Q: The target is a DUF1636 domain-containing protein from Alphaproteobacteria: MATTLHVCTTCRGTAAAPLAEEAGPRPGELLAHALSALPVPEGVTVVPVECLSACTQGCAVALSGPGKWSYVYGRLDPRDADTILTGAAQFEAAEKGLIPWRERPEIFRKQCLARIPPQIVPSQE

The starting binder is a nanobody: QLQLVESGGGLVQAGGSMRLSCAASRNSRYYVHGWHRQAPGKQRELVAKITIFRTDYADSVKGRFTISRDNTKNTVYLQMNSLKVEDTAVYYCAALDVRTLREYWGQGTQVTVSS

Folding the sequences together gives this model.
Amino acid sequence: MATTLHVCTTCRGTAAAPLAEEAGPRPGELLAHALSALPVPEGVTVVPVECLSACTQGCAVALSGPGKWSYVYGRLDPRDADTILTGAAQFEAAEKGLIPWRERPEIFRKQCLARIPPQIVPSQE
Amino acid sequence: QLQLVESGGGLVQAGGSMRLSCAASRNSRYYVHGWHRQAPGKQRELVAKITIFRTDYADSVKGRFTISRDNTKNTVYLQMNSLKVEDTAVYYCAALDVRTLREYWGQGTQVTVSS
Repeated sequence: MATTLHVCTTCRGTAAAPLAEEAGPRPGELLAHALSALPVPEGVTVVPVECLSACTQGCAVALSGPGKWSYVYGRLDPRDADTILTGAAQFEAAEKGLIPWRERPEIFRKQCLARIPPQIVPSQE
Repeated sequence: QLQLVESGGGLVQAGGSMRLSCAASRNSRYYVHGWHRQAPGKQRELVAKITIFRTDYADSVKGRFTISRDNTKNTVYLQMNSLKVEDTAVYYCAALDVRTLREYWGQGTQVTVSS
């Protein structure tokens, strides 16, 4: 089983911050950098993408995996990177990606923008 | 407590080349590095940045300047070619810790381009 954590690299975040100088790195780039530089949980792959169409919702990521629900989270900040990876490990370990509510990181409870049912995979011979 | 020390600045004729170095006192895998400059009477501006994904440049230096890093030496470089009088400025090395968003700055090195 493999979990994919897509991270939007173009998001400006919800704060102008010192990170948002005109030519400086965007908050989404910084979040992607932090997620990639930190120890990534087994079974989780961090995949930068240019846009998740949620840029007005702050920094955004998406969790998905075979046979699992998919989740899009917003209003994230580069400093959330450790917590996001903790949640990604929980997602990887959870059947169908359904982390028990009480075990979810606060940002996964309060900042979910959307959840998508598992993709229907036809039986193959 | 990340310490950044710039070197390599000085006087150069227009059209010439120069390489700046930025020595960092510790491992920089968590840092986004950049070079900024401040000309007399102007605001400091970003010249170039390097992340684990890519390099980016200010429009005024694209095609002439190249940022690079050597992780074994904890050093970031700025190669400056086809220098113009307008490139005269104090050049600052900067680092941003992606875990905390804390910024670190060097003391600067003067680059003077004579015609």

Where does it sit on the target?

A: All structures and outcomes here are predictions, with no affinity measurements behind them. Numbering is sequential along each chain and follows no antibody scheme. The binder's three CDR loops gather around a target helix running through Glu29, Leu30, His33, Ala34 and Ala37. They also reach the preceding target loop, around Leu19 to Pro25, and a patch at Pro78 and Arg79.

Q: The first trial is Arg29→Tyr in CDR1. The arginine rests on target Ala37 and hydrogen-bonds to that residue's backbone, while its own backbone bonds to target His33. Is the mutation positive, negative or null for predicted affinity?

A: Negative, most likely, so the starting design remains the parent sequence. The variant cannot be placed reliably on the target. A rigid ring may be a poor substitute for a long, flexible, positive side chain here.

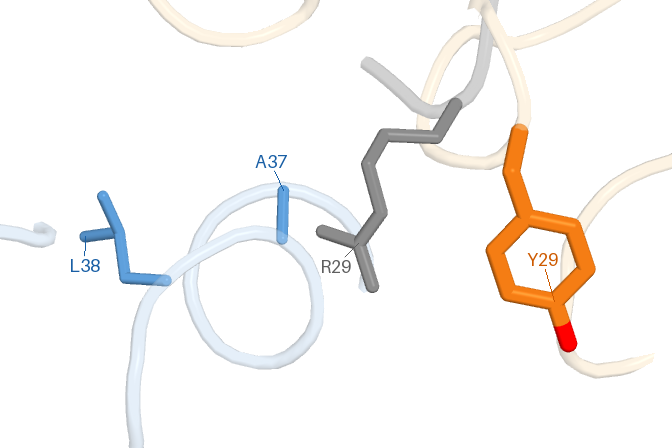
Arg29→Tyr, with the old side chain in gray, the new one in orange, and target Ala37 and Leu38 in blue. These views use one predicted model apiece and draw its polar contacts as dashes; a bond that most other predictions lack is treated as absent in the text.

Q: Take Arg29→Tyr + Val98→Ile + Glu103→Leu. Arg29 has those same contacts; in CDR3, Val98 lies against target His33 and Ala34, and Glu103 grazes target Pro18. Is the combination neutral for binding?

A: No, it is predicted to be detrimental. No dependable pose emerges. Arg29→Tyr is unfavorable alone, so the effects of the other two mutations remain unclear.

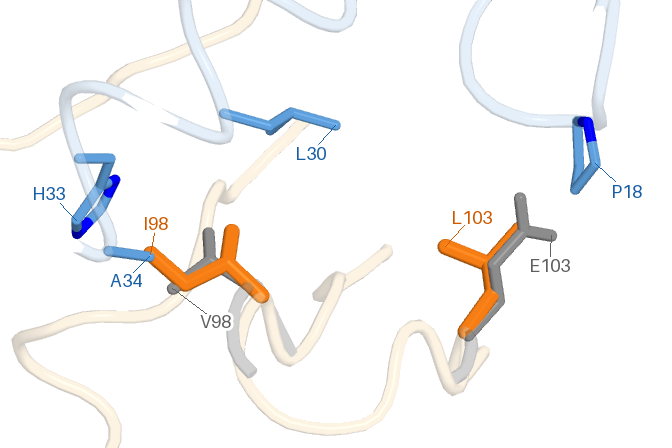
Val98→Ile + Glu103→Leu, laid onto the parent's pose beside target Pro18, Leu30, His33 and Ala34.

Q: Val98→Asn changes only that valine against target His33 and Ala34. How does it compare with the parent sequence?

A: It is predicted to bind worse, and its placement is uncertain. A polar amide probably pays a price for shedding water where valine makes a simple nonpolar contact.

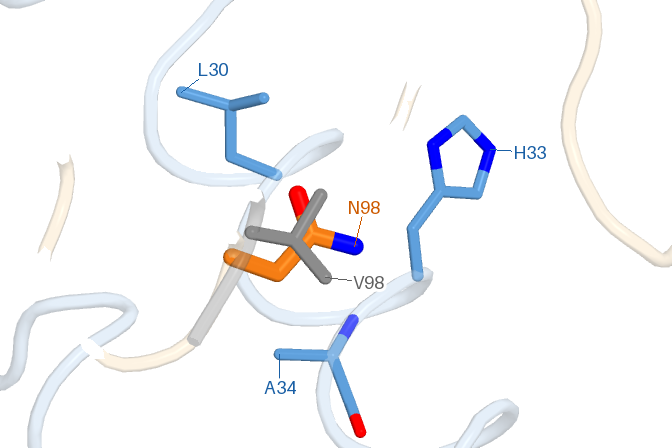
Val98→Asn beside target Leu30, His33 and Ala34.

Q: Arg99 in CDR3 only brushes target Arg79. What does Arg99→Thr do to the interaction?

A: It is predicted to loosen it. There is no trustworthy pose to inspect, and arginine's marginal contact does not explain the loss.

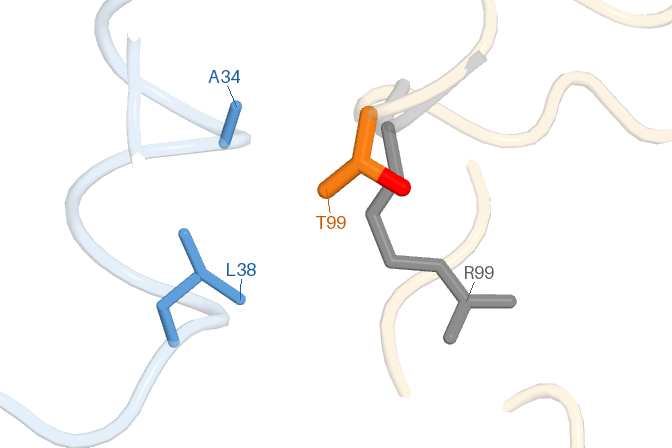
Arg99→Thr near target Ala34 and Leu38.

Q: Arg99→Ala trims the same side chain, near target Arg79, to a methyl group. Is this a stronger binder?

A: No, it is predicted to be weaker, again without a settled pose. Arginine might help support the loop in this parent sequence, but that is conjecture.

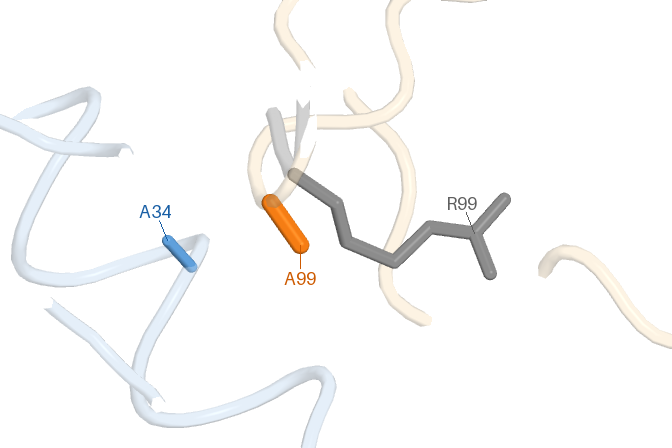
Arg99→Ala near target Ala34.

Q: Val32 in CDR1 lightly touches target Pro25, Leu30 and His33. Would a Val32→Ala variant lose its grip?

A: No, its grip is expected to tighten, and it becomes the parent sequence. The alanine still skims target Leu30 and His33, but the gains appear in CDR2. Binder Lys49 now hydrogen-bonds to the backbone of target Ala23 and Gly24, and binder Thr51 to target Glu29. The smaller side chain may let these neighbors settle closer.

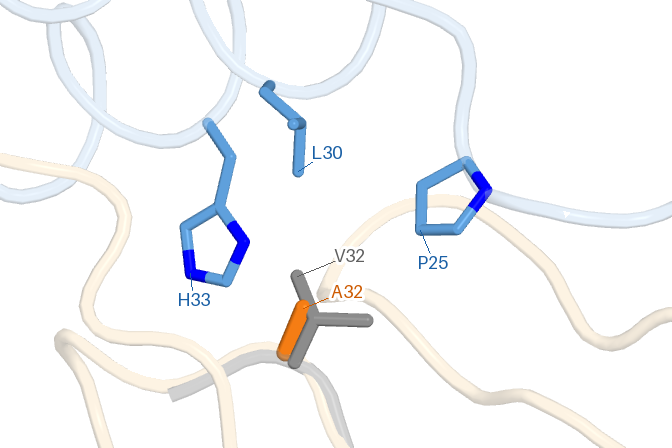
Val32→Ala among target Pro25, Leu30 and His33.

Q: How would you rate Ser28→Ile + Thr55→Ala + Arg99→Thr? Ser28 in CDR1 and Thr55 in CDR2 make no lasting target contact, while Arg99 now leans on target Leu38.

A: Strongly positive for predicted affinity, and all three mutations are carried forward. Binder Ile28 and Ala55 also lack steady contacts, and Thr99 keeps the one with target Leu38, so the contacts leave the gain unexplained. No single mutation can take the credit, though the trial shows that one unfavorable on an earlier parent can belong to a better combination.

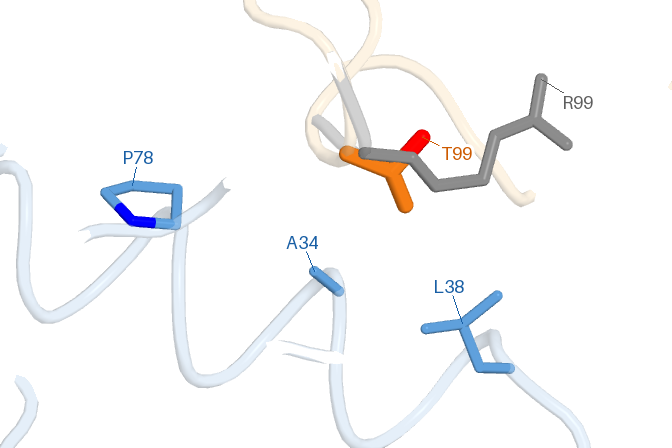
Arg99→Thr with target Ala34, Leu38 and Pro78.

Q: Ala95 in CDR3 just reaches target Leu19. Is Ala95→Ile a neutral change?

A: No, it is predicted to be highly detrimental. Isoleucine makes no more than the same glancing contact with target Leu19. Its branched bulk may disturb the base of CDR3, although the contacts themselves show no cause.

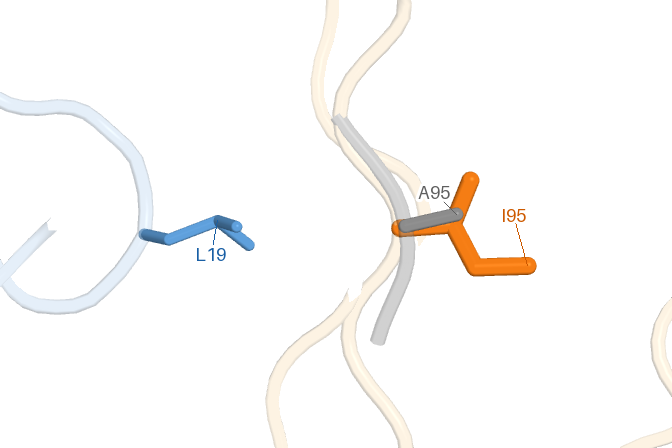
Ala95→Ile next to target Leu19.

Q: In the current parent sequence, Tyr30 of CDR1 rests on target Ala37. How does the binder compare after Tyr30→Leu?

A: It is predicted to bind better, and the mutation is kept. Leucine contacts both target Ala37 and Leu38, recovering a Leu38 contact that tyrosine has in the starting design. An aliphatic side chain plausibly fits this nonpolar end of the helix more snugly.

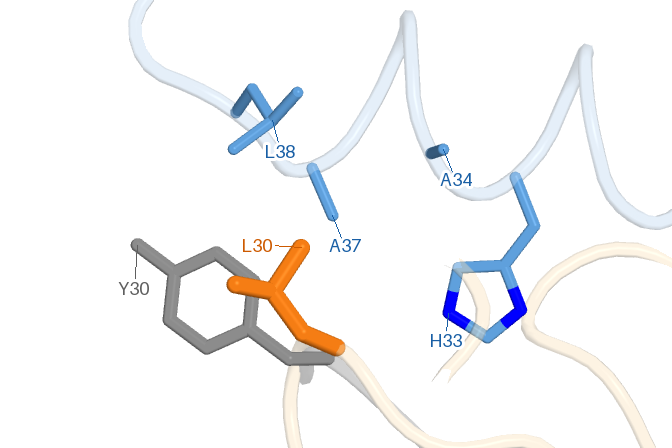
Tyr30→Leu beside target His33, Ala34, Ala37 and Leu38.

Q: Binder Val98 still sits against target His33 and Ala34. What does Val98→Ile alone do to the interaction?

A: It loosens the modelled interaction. Isoleucine meets target Leu30 and His33 but gives up Ala34. Binder Arg29 also loses its packing against target Ala37, as does binder Thr99 against target Leu38. One extra carbon seems enough to shift the fit along the helix.

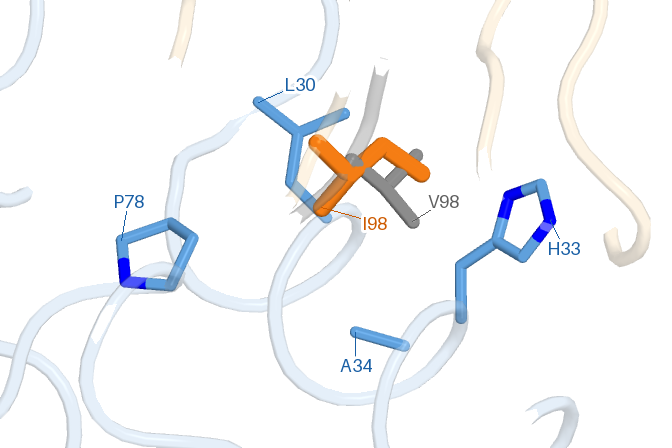
Val98→Ile with target Leu30, His33, Ala34 and Pro78.

Q: Consider Leu30→Ile + Lys49→Gly + Thr100→Asp. Binder Leu30 contacts target Ala37 and Leu38. Lys49 runs along target Ala23, Gly24 and Pro25, bonding to the backbone of the first two, and Thr100 in CDR3 grazes target Arg79. Is this variant stronger?

A: No, it is predicted to bind about as well, so the parent sequence stays. Ile30 only brushes target His33 and Ala37, and Asp100 still grazes target Arg79. Gly49 forms a backbone-to-backbone hydrogen bond with target Ala23, while the binder's framework Leu46 gains packing and a backbone hydrogen bond with target Glu21. Gains and losses may cancel.

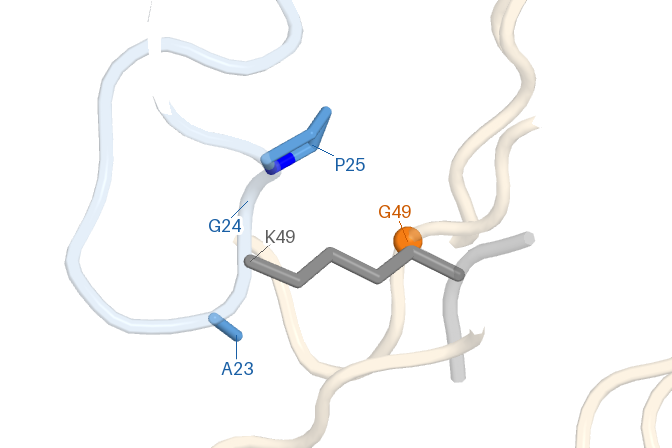
Lys49→Gly alongside target Ala23, Gly24 and Pro25.

Q: Would Ala95→Tyr + Thr99→Asp + Glu103→Arg cost the binder its grip? Ala95 is at the edge of target Leu19, Glu103 now lies against that leucine, and Thr99 meets target Leu38.

A: Yes, its grip is expected to loosen greatly, with no reliable pose. Tyrosine may crowd position 95, as suspected for isoleucine, but the two charge changes could also be responsible.

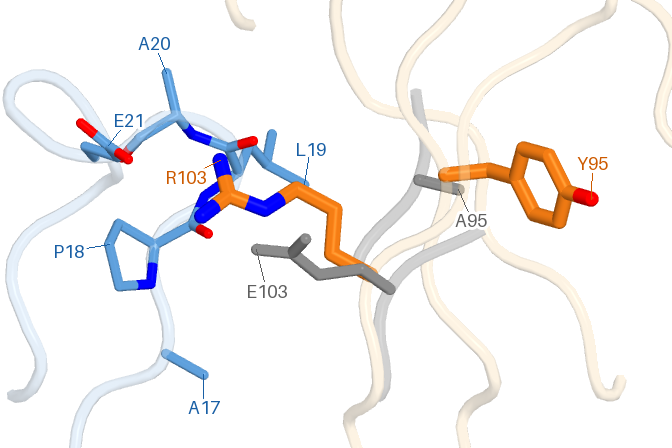
Ala95→Tyr + Glu103→Arg, laid onto the parent's pose near target Ala17, Pro18, Leu19, Ala20 and Glu21.

Q: The binder's own His33, in CDR1, has no persistent target contact. Is His33→Phe positive, negative or null?

A: Most likely null for predicted affinity, and it is not adopted. Phenylalanine makes no steady contact either, which probably explains why exchanging the rings matters little.

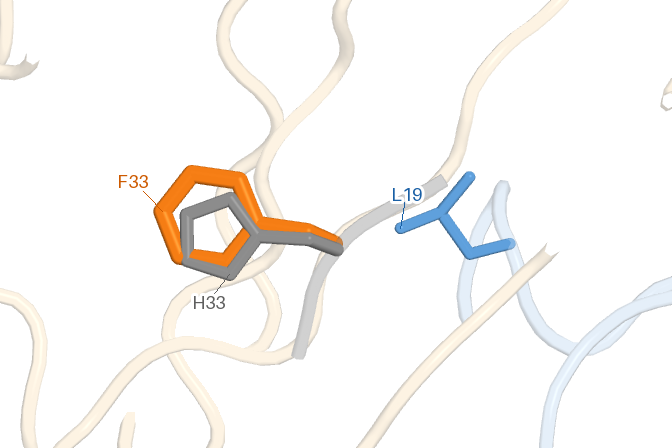
Binder His33→Phe with target Leu19.

Q: Binder Arg29 rests on target Ala37, with its backbone bonded to target His33. Is Arg29→Lys neutral?

A: Yes, it is predicted to be neutral, and arginine stays. Lysine keeps the backbone bond but loses the packing on target Ala37. Another flexible, positive side chain apparently serves even without that contact.

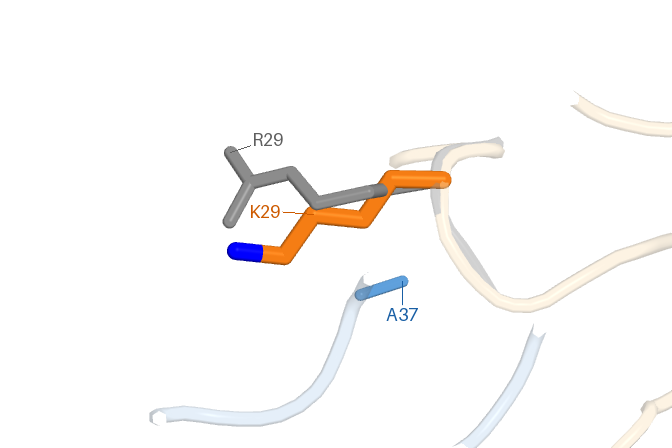
Arg29→Lys beside target Ala37.

Q: How does His33→Leu + Ile52→Gln + Thr99→Trp compare with the parent sequence? Binder His33 has no steady partner, Ile52 in CDR2 lies against target His33, and Thr99 against target Leu38.

A: It is predicted to bind far worse, and its contacts cannot be read with confidence. Glutamine may spoil a nonpolar contact with the target's histidine, or tryptophan may be too large. This trial cannot separate the three mutations.

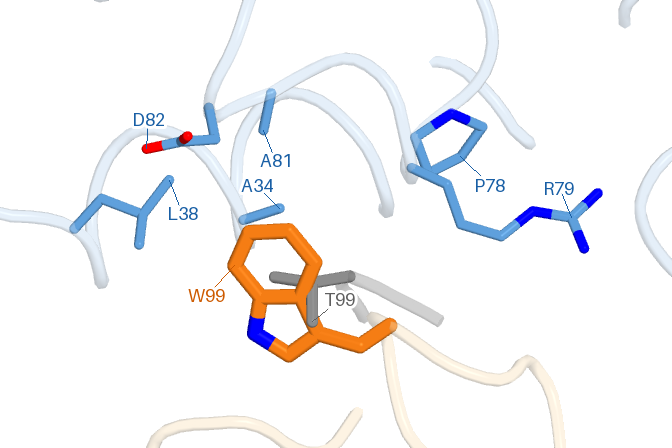
Thr99→Trp amid target Ala34, Leu38, Pro78, Arg79, Ala81 and Asp82.

Q: What does Thr51→Leu + Thr99→Leu + Glu103→Met do to the interaction? Thr51 touches target Pro25 and Glu29 and hydrogen-bonds to the latter; Thr99 and Glu103 meet target Leu38 and Leu19, respectively.

A: It is predicted to loosen it sharply. Leu51 contacts target Glu29 and His33 but has no hydroxyl to donate a bond. Leu99 stays on target Leu38, while Met103 loses steady contact.

The rest of CDR2 rearranges too. Lys49 trades its bonds to the target backbone for a salt bridge with target Glu29, which Arg54 no longer lies against. Ile52 gains a backbone bond to target His33 and contact with target Ser36. Losing the Thr51 hydrogen bond is a plausible cause, though not an isolated one, and the new contacts apparently fail to compensate.

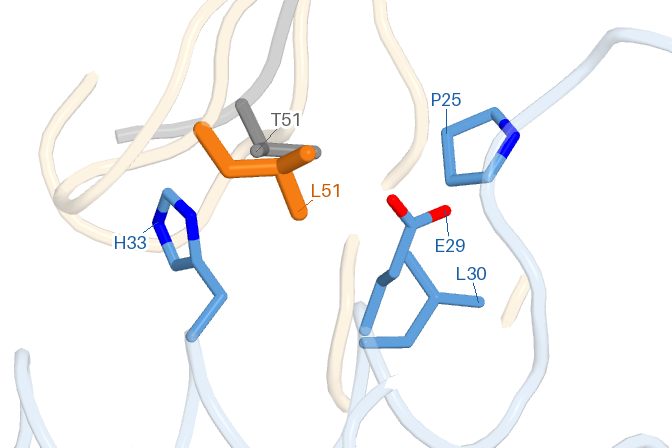
Thr51→Leu with target Pro25, Glu29, Leu30 and His33.

Q: Arg29→Phe replaces the arginine that contacts target Ala37 and His33. Is that variant a stronger binder?

A: No, it is predicted to be weaker. The backbone bond to target His33 survives and the Ala37 packing goes. Lysine shows the same pattern without a penalty, so the cause more likely lies in the ring's shape or the missing positive charge, either of which also fits tyrosine.

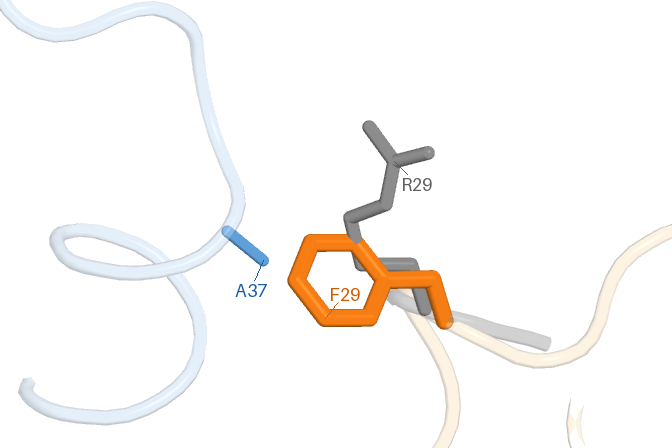
Arg29→Phe beside target Ala37.

Q: Would Leu30→Phe + Val98→Asn + Glu103→Arg lose grip? Binder Leu30 covers target Ala37 and Leu38, Val98 meets target His33 and Ala34, and Glu103 touches target Leu19.

A: Yes, its computed grip loosens greatly, and no convincing pose remains. Val98→Asn is suspect because it is unfavorable alone in the starting design, but all three mutations alter packing positions and any could contribute.

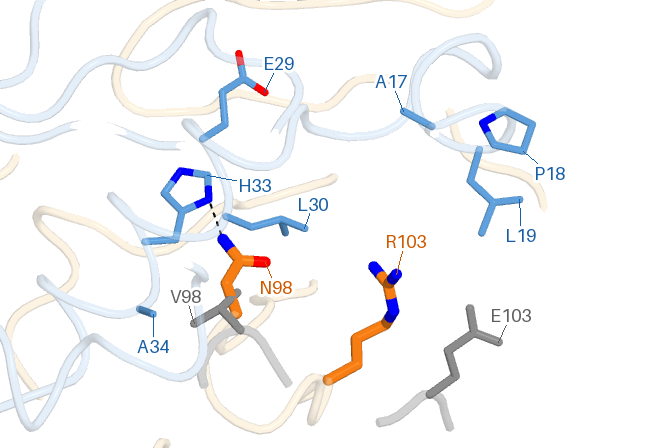
Val98→Asn + Glu103→Arg with target Ala17, Pro18, Leu19, Glu29, Leu30, His33 and Ala34.

Q: Which design comes out best overall?

A: The one carrying Ser28→Ile + Tyr30→Leu + Val32→Ala + Thr55→Ala + Arg99→Thr, which has a confidently modelled interface and is predicted to bind far better than the starting design.

Its sequence is: QLQLVESGGGLVQAGGSMRLSCAASRNIRLYAHGWHRQAPGKQRELVAKITIFRADYADSVKGRFTISRDNTKNTVYLQMNSLKVEDTAVYYCAALDVTTLREYWGQGTQVTVSS

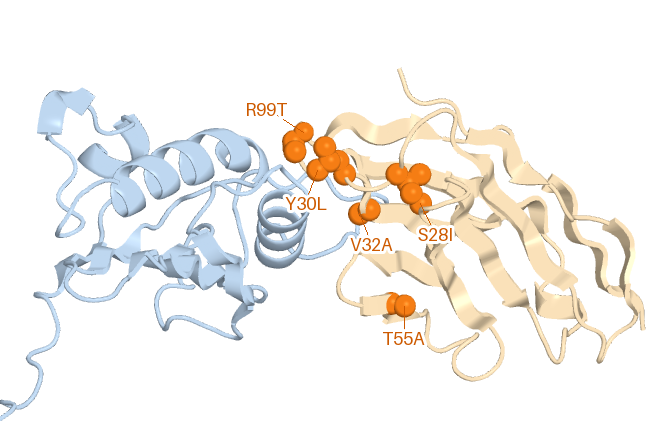
The whole final complex, with the target pale blue, the binder pale orange, and side chains that differ from the start as orange spheres.

Q: What does this target want from a binder?

A: The predictions favor closely fitted, mostly nonpolar packing along the helix. Binder Leu30 and Thr99 cover its end at target Leu38, while binder Val98, Ile52 and Phe53 surround target His33. On the flanks, binder His36, Leu96 and Glu103 meet target Leu19, and binder Leu101 lies on target Pro78 and Arg79. Of these, leucine at 30 and valine at 98 have the most direct support from single mutations.

The favored polar arrangement has the hydroxyl of binder Thr51 bonded to target Glu29 and binder Lys49 bonded to the target loop's backbone, although glycine at 49 is tolerated in one combination. The binder also fares best with small residues at 32 and 95 and a flexible, positive one at 29. Its Ile28, Ala55 and Thr99 are supported only as a set.

The predictions argue against aromatic rings at binder position 29, added bulk at 95, and either a larger or a polar side chain at 98. Even where a binder residue scarcely touches the target, size can matter, and at 32 and 95 the predictions favor alanine over the larger residues tried.